Minibinder substitutions against a Bro-N domain-containing protein

The target is a Bro-N domain-containing protein from Bacteroidota.

Target sequence: MFIHYLTGRKLSTPKQSRVWFTAKQIATPALKKVIRQNRNKLEMEIAGILLTIADGKEVEEVKFCVGDVQDWLNKKGFRNHDTTAIRRILQNVWNLKPAANSNSYNQYKIGLDGTIYENTQKGRYFNMSMKAIEKINDS

Starting binder sequence: NIMSGMSKEEQRKYLQERLRRLMARAMYLMEMLRNTPRSNRYKRALTRPRLAIVMGSIRKVRAELRAL

In silico complex, binder last:
């Protein structure tokens, strides 16, 4: 957490503005390519975490909210994210739709030692199958 | 815990079915590695740890079966 804050001081304080601020600062195609490469890294990091949870818990699908994804990324030390970037990946890149209503779901939490814990949580969760996640990794 | 309150025979059947599913998942991942070209380093780098997790679970289930 603190490492991301200190690293982010070069750009701006708010995480969302750091991402968009960098995109607006970059006038050249080469710099825009670097920003797109960082989003690809975030997308693949999320996919890798989901696959790890599915294999470790021996399940075929994972339910989650954006907050869960943030927690997972933070626990792995991947600080270059914000809720807007995550939501864009889930809804616009992966074409996922959240549940129509807030309902209970099996939430996964990752401990400091890498252990995957389960919790009952309520929210408009996304649901992603292992096979759909694998298609994302086929690029 | 799903095994709480099970008889030893129920535990054996539960572990045998879990082992069957884990072995199928391991075979699936091994086939995925076989079919993934070496140039797709990212997919291979993600798939190898997945197989390791599943193989570890297989070893644990086999040990639990031997202990019954």
């Amino acid at each position: 957490m603190f490492i991301h804050y200190l690293t982010g001081r070069k750009l701006s304080t708010p995480k969302q503005s750091r991402v968009w601020f960098t995109a607006k600062q970059i006038a050249t195609p080469a710099l825009k390519k670097v920003i797109r490469q960082n989003r690809n890294k975030l997308e693949m990091e999320i996919a890798g975490i989901l696959l790890t949870i599915a294999d470790g818990k021996e399940v075929e699908e994972v339910k989650f909210c954006v907050g869960d994804v943030q927690d997972w990324l933070n626990k792995k030390g991947f600080r270059n994210h914000d809720t807007t970037a995550i939501r864009r990946i889930l809804q616009n890149v992966w074409n996922l739709k959240p549940a129509a209503n807030s309902n209970s779901y099996n939430q996964y939490k990752i401990g400091l030692d890498g252990t995957i814990y389960e919790n009952t949580q309520k929210g408009r969760y996304f649901n992603m199958s292992m096979k759909a996640i694998e298609k994302i990794n086929d690029s | 815990n799903i095994m709480s309150g099970m008889s030893k025979e129920e535990q054996r059947k539960y572990l045998q079915e879990r082992l069957r599913r884990l072995m199928a998942r391991a075979m699936y991942l091994m086939e995925m590695l076989r079919n993934t070209p070496r140039s797709n380093r990212y997919k291979r780098a993600l798939t190898r740890p997945r197989l390791a997790i599943v193989m570890g679970s297989i070893r644990k289930v086999r040990a639990e079966l031997r202990a019954l």

All structures and binding effects described here are computed, not measured.

Round 1 makes K43Y and R50K, and predicted target engagement falls far below that of the starting design. In the binder's second helix, Lys43 forms a salt bridge with target Asp138, while Arg50 lies against target Leu51 and pairs with Asp55 and Glu134. Lysine keeps the charge but may not span those carboxylates. The variant has no reliable pose, so neither substitution can be singled out.

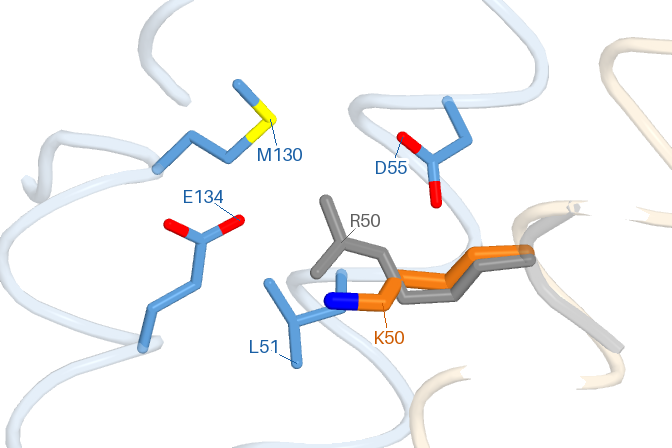
R50K, with the old side chain gray, the new one orange and target Leu51, Asp55, Met130 and Glu134 blue. Dashes in these pictures mark polar contacts in a single prediction; the text counts only contacts that most of the models share.

Round 2, L22Q with R25K, gives a binder predicted to be looser. In the first helix, Leu22 rests against target Glu58, and Arg25 pairs with target Asp55 and Glu60 while hydrogen bonding to the Val59 backbone. The new contacts are uncertain, but lysine probably cannot reproduce arginine's network.

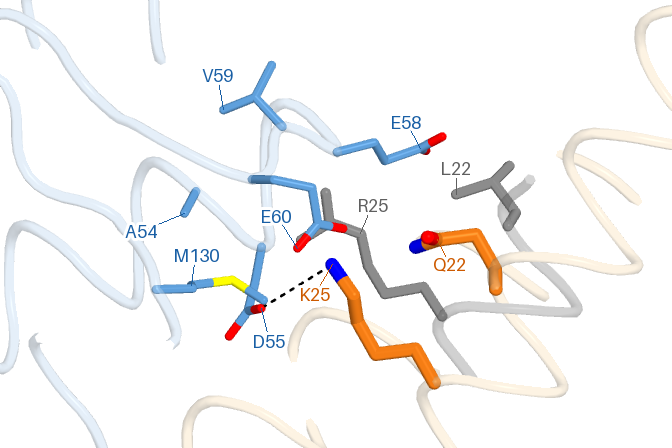
R25K and L22Q near target Asp55, Glu58, Val59 and Glu60.

With Y42M, R50K and S57T in round 3, the complex is expected to form far less readily. Tyr42, in the second helix, contacts target Met44 and hydrogen bonds to its backbone, while binder Ser57 only grazes target Glu58. No dependable pose emerges, though the recurrence of R50K casts suspicion on it.

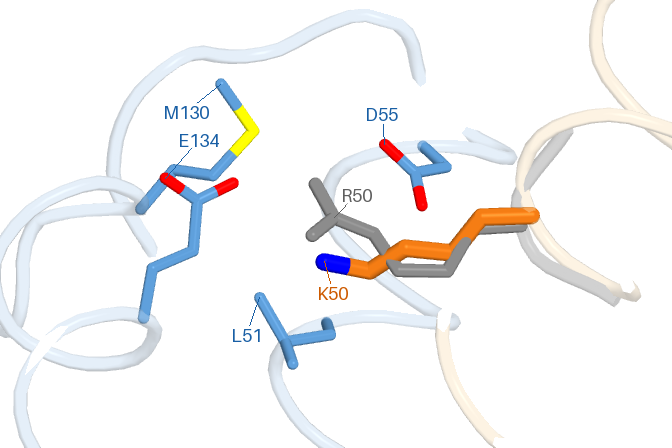
R50K beside target Leu51, Asp55 and Glu134.

Round 4 makes S57T alone, and predicted engagement is comparable to the working design's. Threonine also just brushes target Glu58 from the second helix, suggesting that the previous loss came from the other substitutions. Ser57 stays.

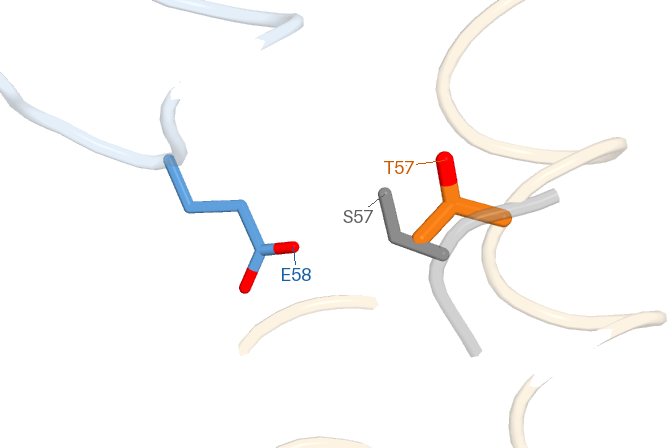
S57T beside target Glu58.

Round 5 combines S4E, Y28E and Y42H, and the binder is modelled as much looser. Ser4 is a loop residue without lasting target contact, whereas Tyr28, in the first helix, hydrogen bonds to target Glu134. A glutamate there could repel Glu134, but the variant cannot be placed reliably and also lacks Tyr42.

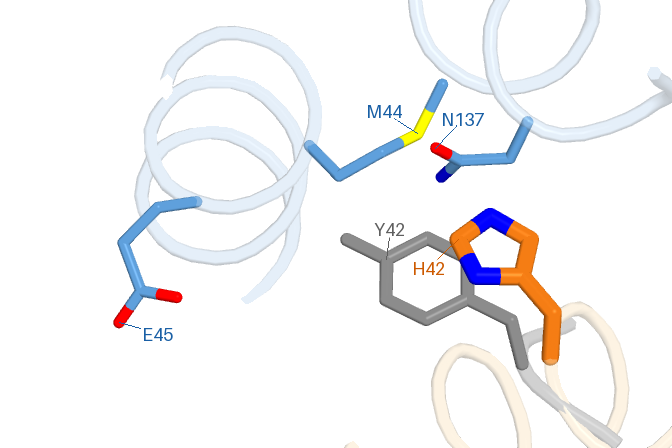
Y42H near target Met44, Glu45 and Asn137.

If the binder takes R18S, R25E and Y42W, as in round 6, the complex is predicted to form much less readily. Serine cannot keep the salt bridge from first-helix Arg18 to target Glu58, and Glu25 would face target Asp55 and Glu60 with a like charge. Without a trustworthy pose, this electrostatic explanation remains an inference.

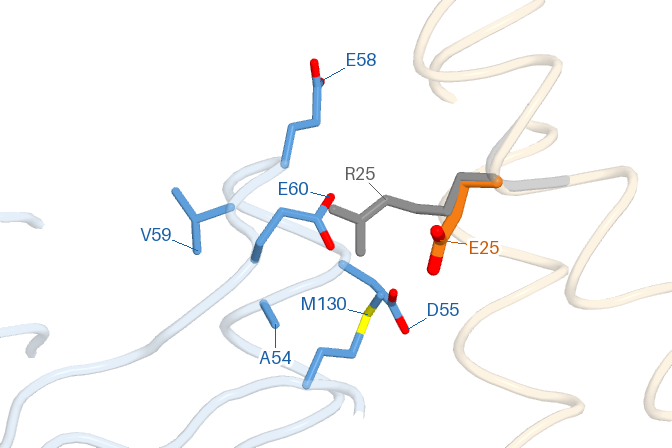
R25E near target Asp55, Glu58, Val59 and Glu60.

Round 7 makes L22E, and predicted engagement is greatly reduced. The new contacts are unresolved, but replacing the leucine that rests on target Glu58 with a carboxylate plausibly trades packing for repulsion.

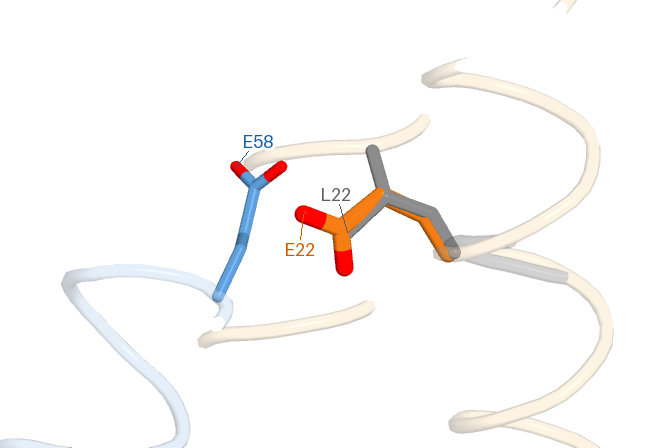
L22E beside target Glu58.

Round 8 brings Y28H, M32K and N40S, and the binder is predicted to be looser. Tyr28 and Met32 both lean on target Glu134 from the first helix, while loop residue Asn40 hardly reaches target Asn137. Lost packing may outweigh any attraction from the lysine, though there is no firm pose to confirm it.

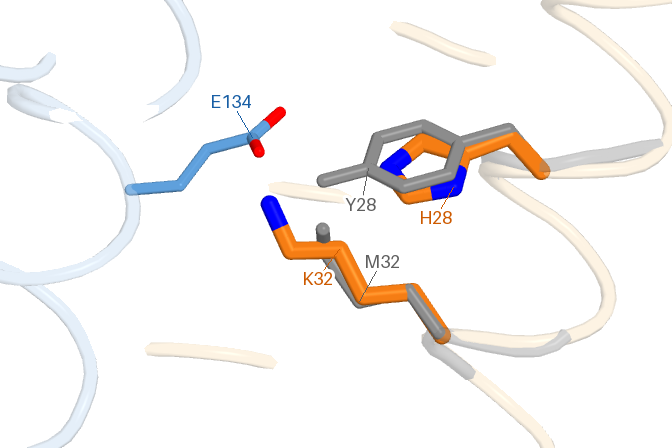
Y28H and M32K beside target Glu134.

With R25F and Y42G in round 9, the complex is expected to form far less readily. Phenylalanine cannot pair with target Asp55 or Glu60, and glycine leaves no side chain for target Met44 and may weaken the helix. Either could explain why the variant finds no settled placement.

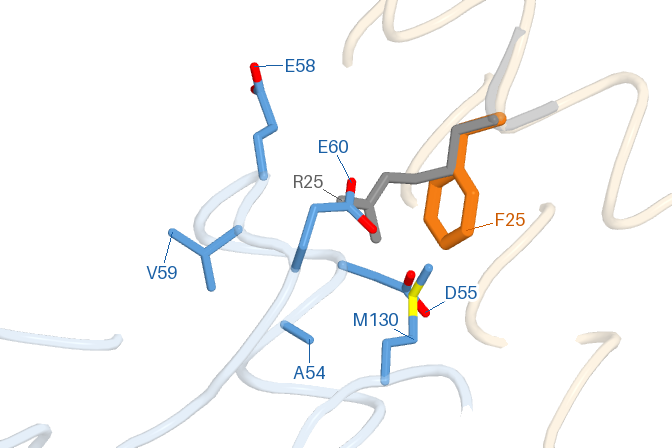
R25F near target Asp55, Glu58, Val59 and Glu60.

Round 10 makes M32L, R50M and V54I, and computed engagement drops sharply. The substitutions at Met32, against target Glu134, and second-helix Val54, against target Asp55, are conservative. Losing the salt bridges of Arg50 seems the likelier cause, although the new contacts are unknown.

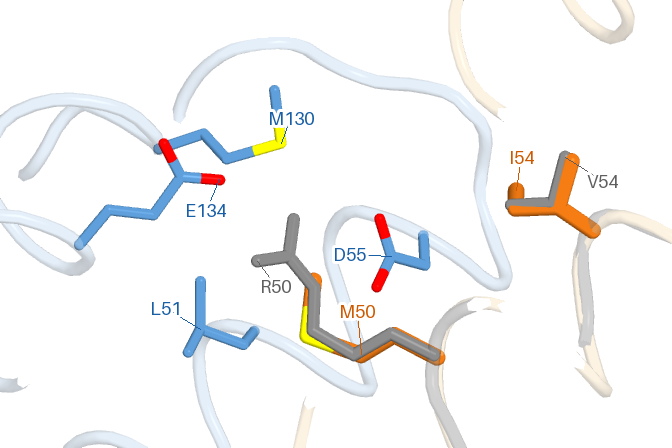
R50M and V54I near target Leu51, Asp55, Met130 and Glu134.

Round 11, R18Y with Y42E, gives a binder modelled as much looser. It removes the charge that pairs with target Glu58 and puts a carboxylate where a ring met target Met44. No reliable pose separates the two effects.

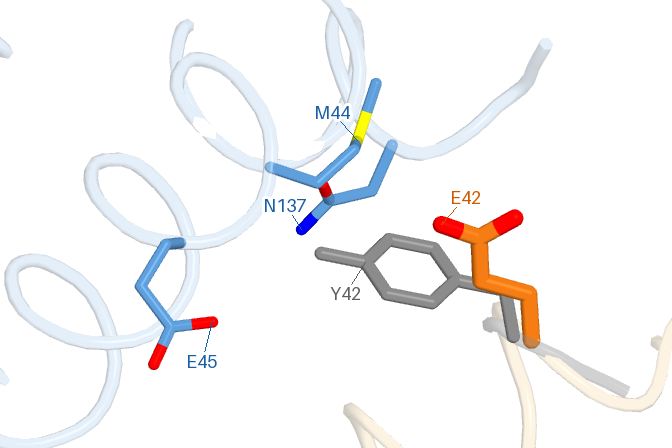
Y42E near target Met44, Glu45 and Asn137.

If the binder takes Y42W alone, as in round 12, the complex is predicted to form more readily. Tryptophan gives up the hydrogen bond to the target's Met44 backbone, but spreads over Arg39, Glu43, Met44 and Asn137 and hydrogen bonds to Asn137. Binder Leu46 gains contact with target Ala47, while binder Arg25 no longer rests on target Glu58. The broader ring probably accounts for the gain, which points to the arginine substitutions as the trouble in round 6. Y42W enters the working design.

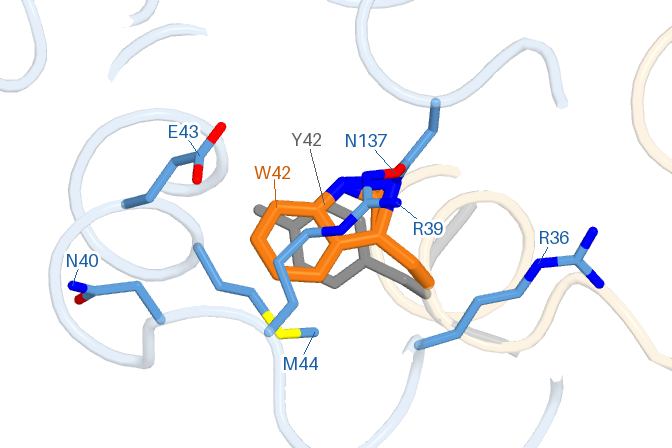
Y42W among target Arg39, Glu43, Met44 and Asn137.

Round 13 makes R50L, and predicted engagement is far below that of the new working design. The pose is uncertain, but leucine cannot form salt bridges with target Asp55 and Glu134. This isolates Arg50 as important, and the earlier lysine variants suggest that charge alone may not suffice.

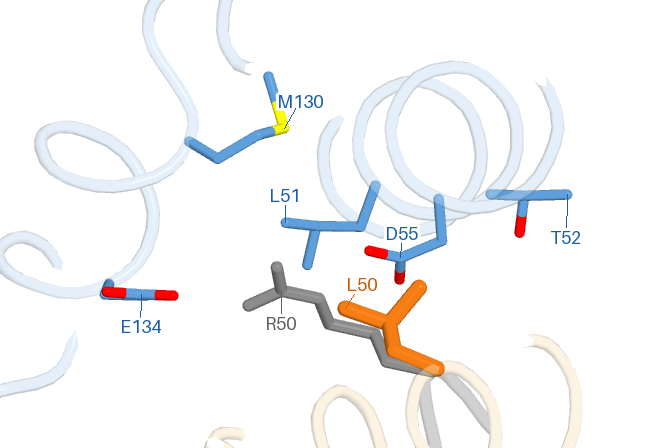
R50L near target Leu51, Thr52, Asp55 and Glu134.

Round 14 pairs R25K with K43Y, and the binder is predicted to be much looser. These alter the network around target Asp55, Val59 and Glu60 and remove the charge facing target Asp138. The variant cannot be positioned with confidence. Both substitutions appeared in earlier losses, but neither alone.

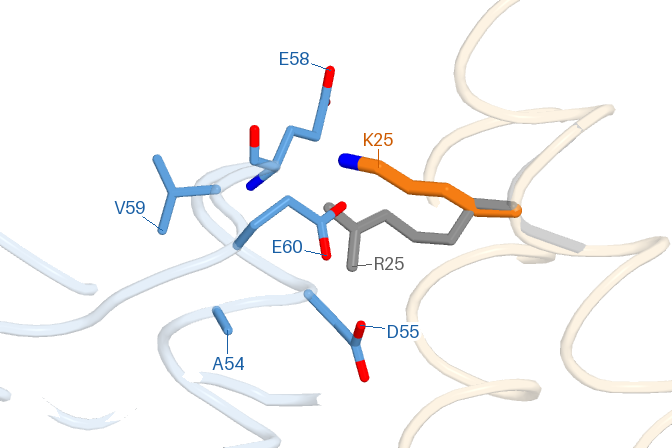
R25K near target Asp55, Glu58, Val59 and Glu60.

With M23L and Y28R in round 15, the complex is expected to form more readily. Arg28 replaces the tyrosine's hydrogen bond and packing at target Glu134 with a salt bridge. Binder Trp42 gains contact with target Ile136 and loses its hydrogen bond to Asn137. Position 23, in the first helix, has no lasting target contact before or after, so the charge pair is the likelier cause, though it is not isolated. Both substitutions are carried forward.

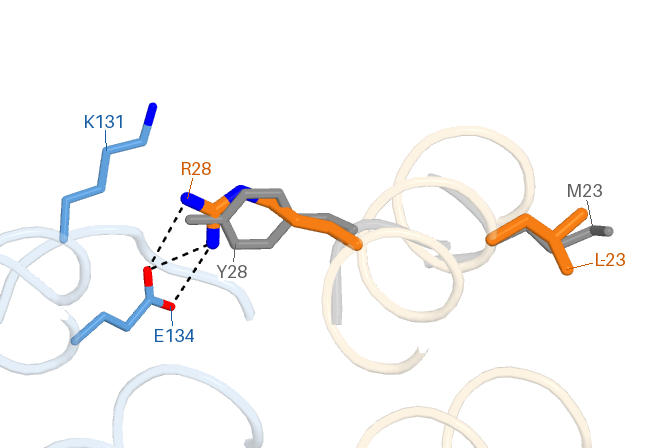
Y28R and M23L, with target Lys131 and Glu134.

Round 16 makes L22M, P37L and I53F, and predicted engagement is greatly reduced. Ile53, in the second helix, fits against target Thr52 and Asp55, where a phenyl ring may be too bulky. With no dependable pose, changes at binder Leu22, beside target Glu58, or at the noncontacting loop residue Pro37 could also matter.

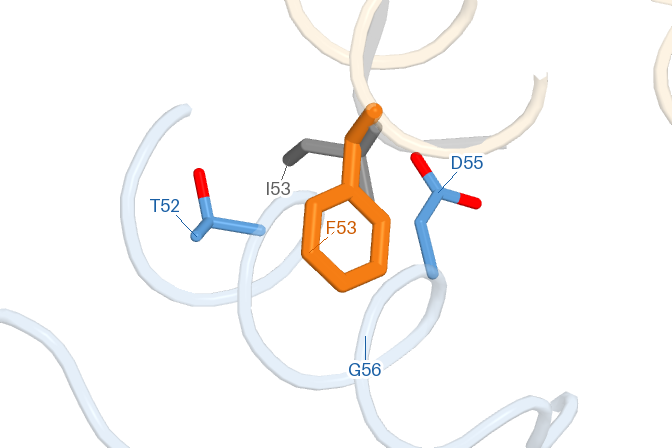
I53F near target Thr52, Asp55 and Gly56.

Round 17, W42H, gives a binder modelled as looser. Tryptophan covers target Glu43, Met44, Ile136 and Asn137, whereas histidine reaches only Met44. Binder Leu46 also loses target Ala47 and Leu51. The smaller ring probably buries less surface, and Trp42 stays.

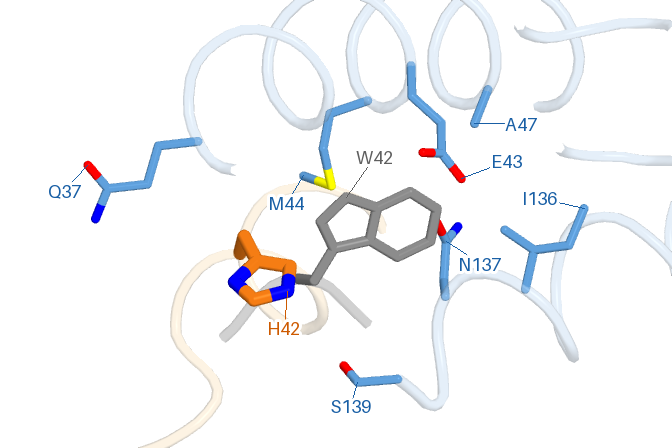
W42H among target Glu43, Met44, Ile136 and Asn137.

With S57T in round 18, the complex is predicted to form about as readily as the working design's. Either side chain only skims target Glu58, so the added methyl group seems to offer nothing and is not kept.

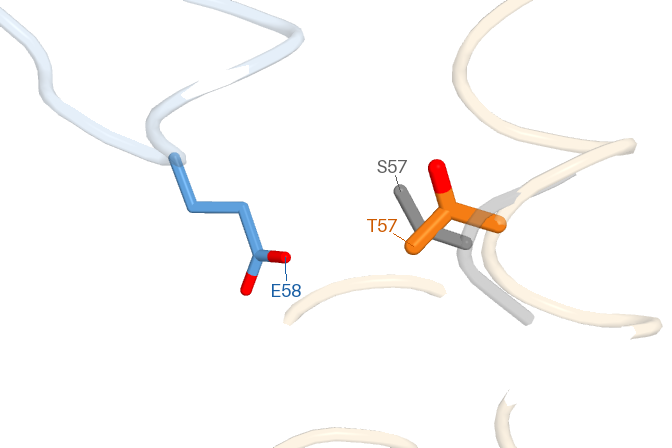
S57T next to target Glu58.

Round 19 makes I2P, W42H and P49L, and predicted engagement improves. Leu49, in the second helix, meets target Thr52, whereas proline had no lasting contact. His42 again touches only target Met44, and binder Leu46 exchanges target Ala47 and Leu51 for Gly48. Loop position 2 makes no steady contact either way. Since W42H alone was unfavorable, the gain presumably depends on its companions, most plausibly P49L, which adds packing and may make the helix more regular. All three are kept.

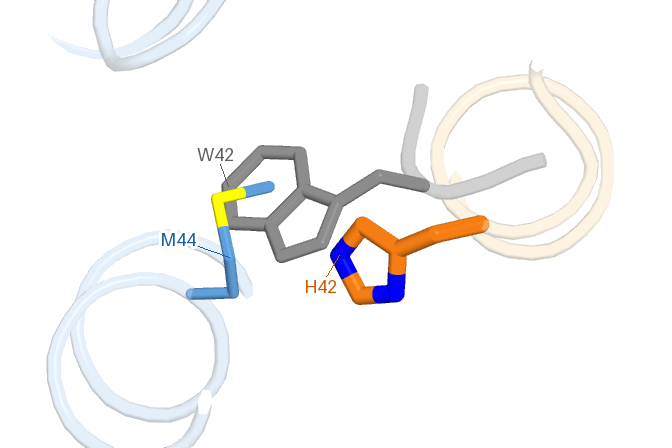
W42H beside target Met44.

The best design overall is that of round 19, carrying I2P, M23L, Y28R, Y42H and P49L. It is predicted to bind far better than the starting design, with a confidently modelled interface.

Final sequence: NPMSGMSKEEQRKYLQERLRRLLARAMRLMEMLRNTPRSNRHKRALTRLRLAIVMGSIRKVRAELRAL

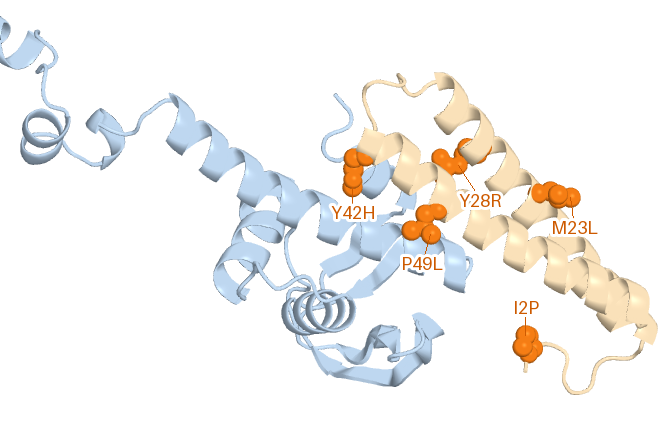
The final complex, with the target pale blue, the binder pale orange and side chains that differ from the start as orange spheres.

The predictions favor a binder that meets this target's acidic surface with positive side chains: Arg50 for target Asp55 and Glu134, Arg25 for Asp55, Glu60 and the Val59 backbone, Arg18 for Glu58, Arg28 for Glu134, and Lys43 for Asp138. The evidence is most direct for Arg50, as the others change only in combination.

Around those charges, they favor moderately sized nonpolar side chains: Leu22 against target Glu58, Met32 against Glu134, and Leu46, Leu49, Ile53 and Val54 along the target helix from Gly48 to Asp55. Binder position 42 suits an aromatic ring against target Met44, with tryptophan best in single substitutions and histidine workable alongside Pro2 and Leu49. They disfavor acidic residues facing the target's carboxylates, most clearly at binder position 22, and any tested replacement of Arg50 or Arg25, even the combinations using lysine. More tentatively, they argue against extra bulk at position 53.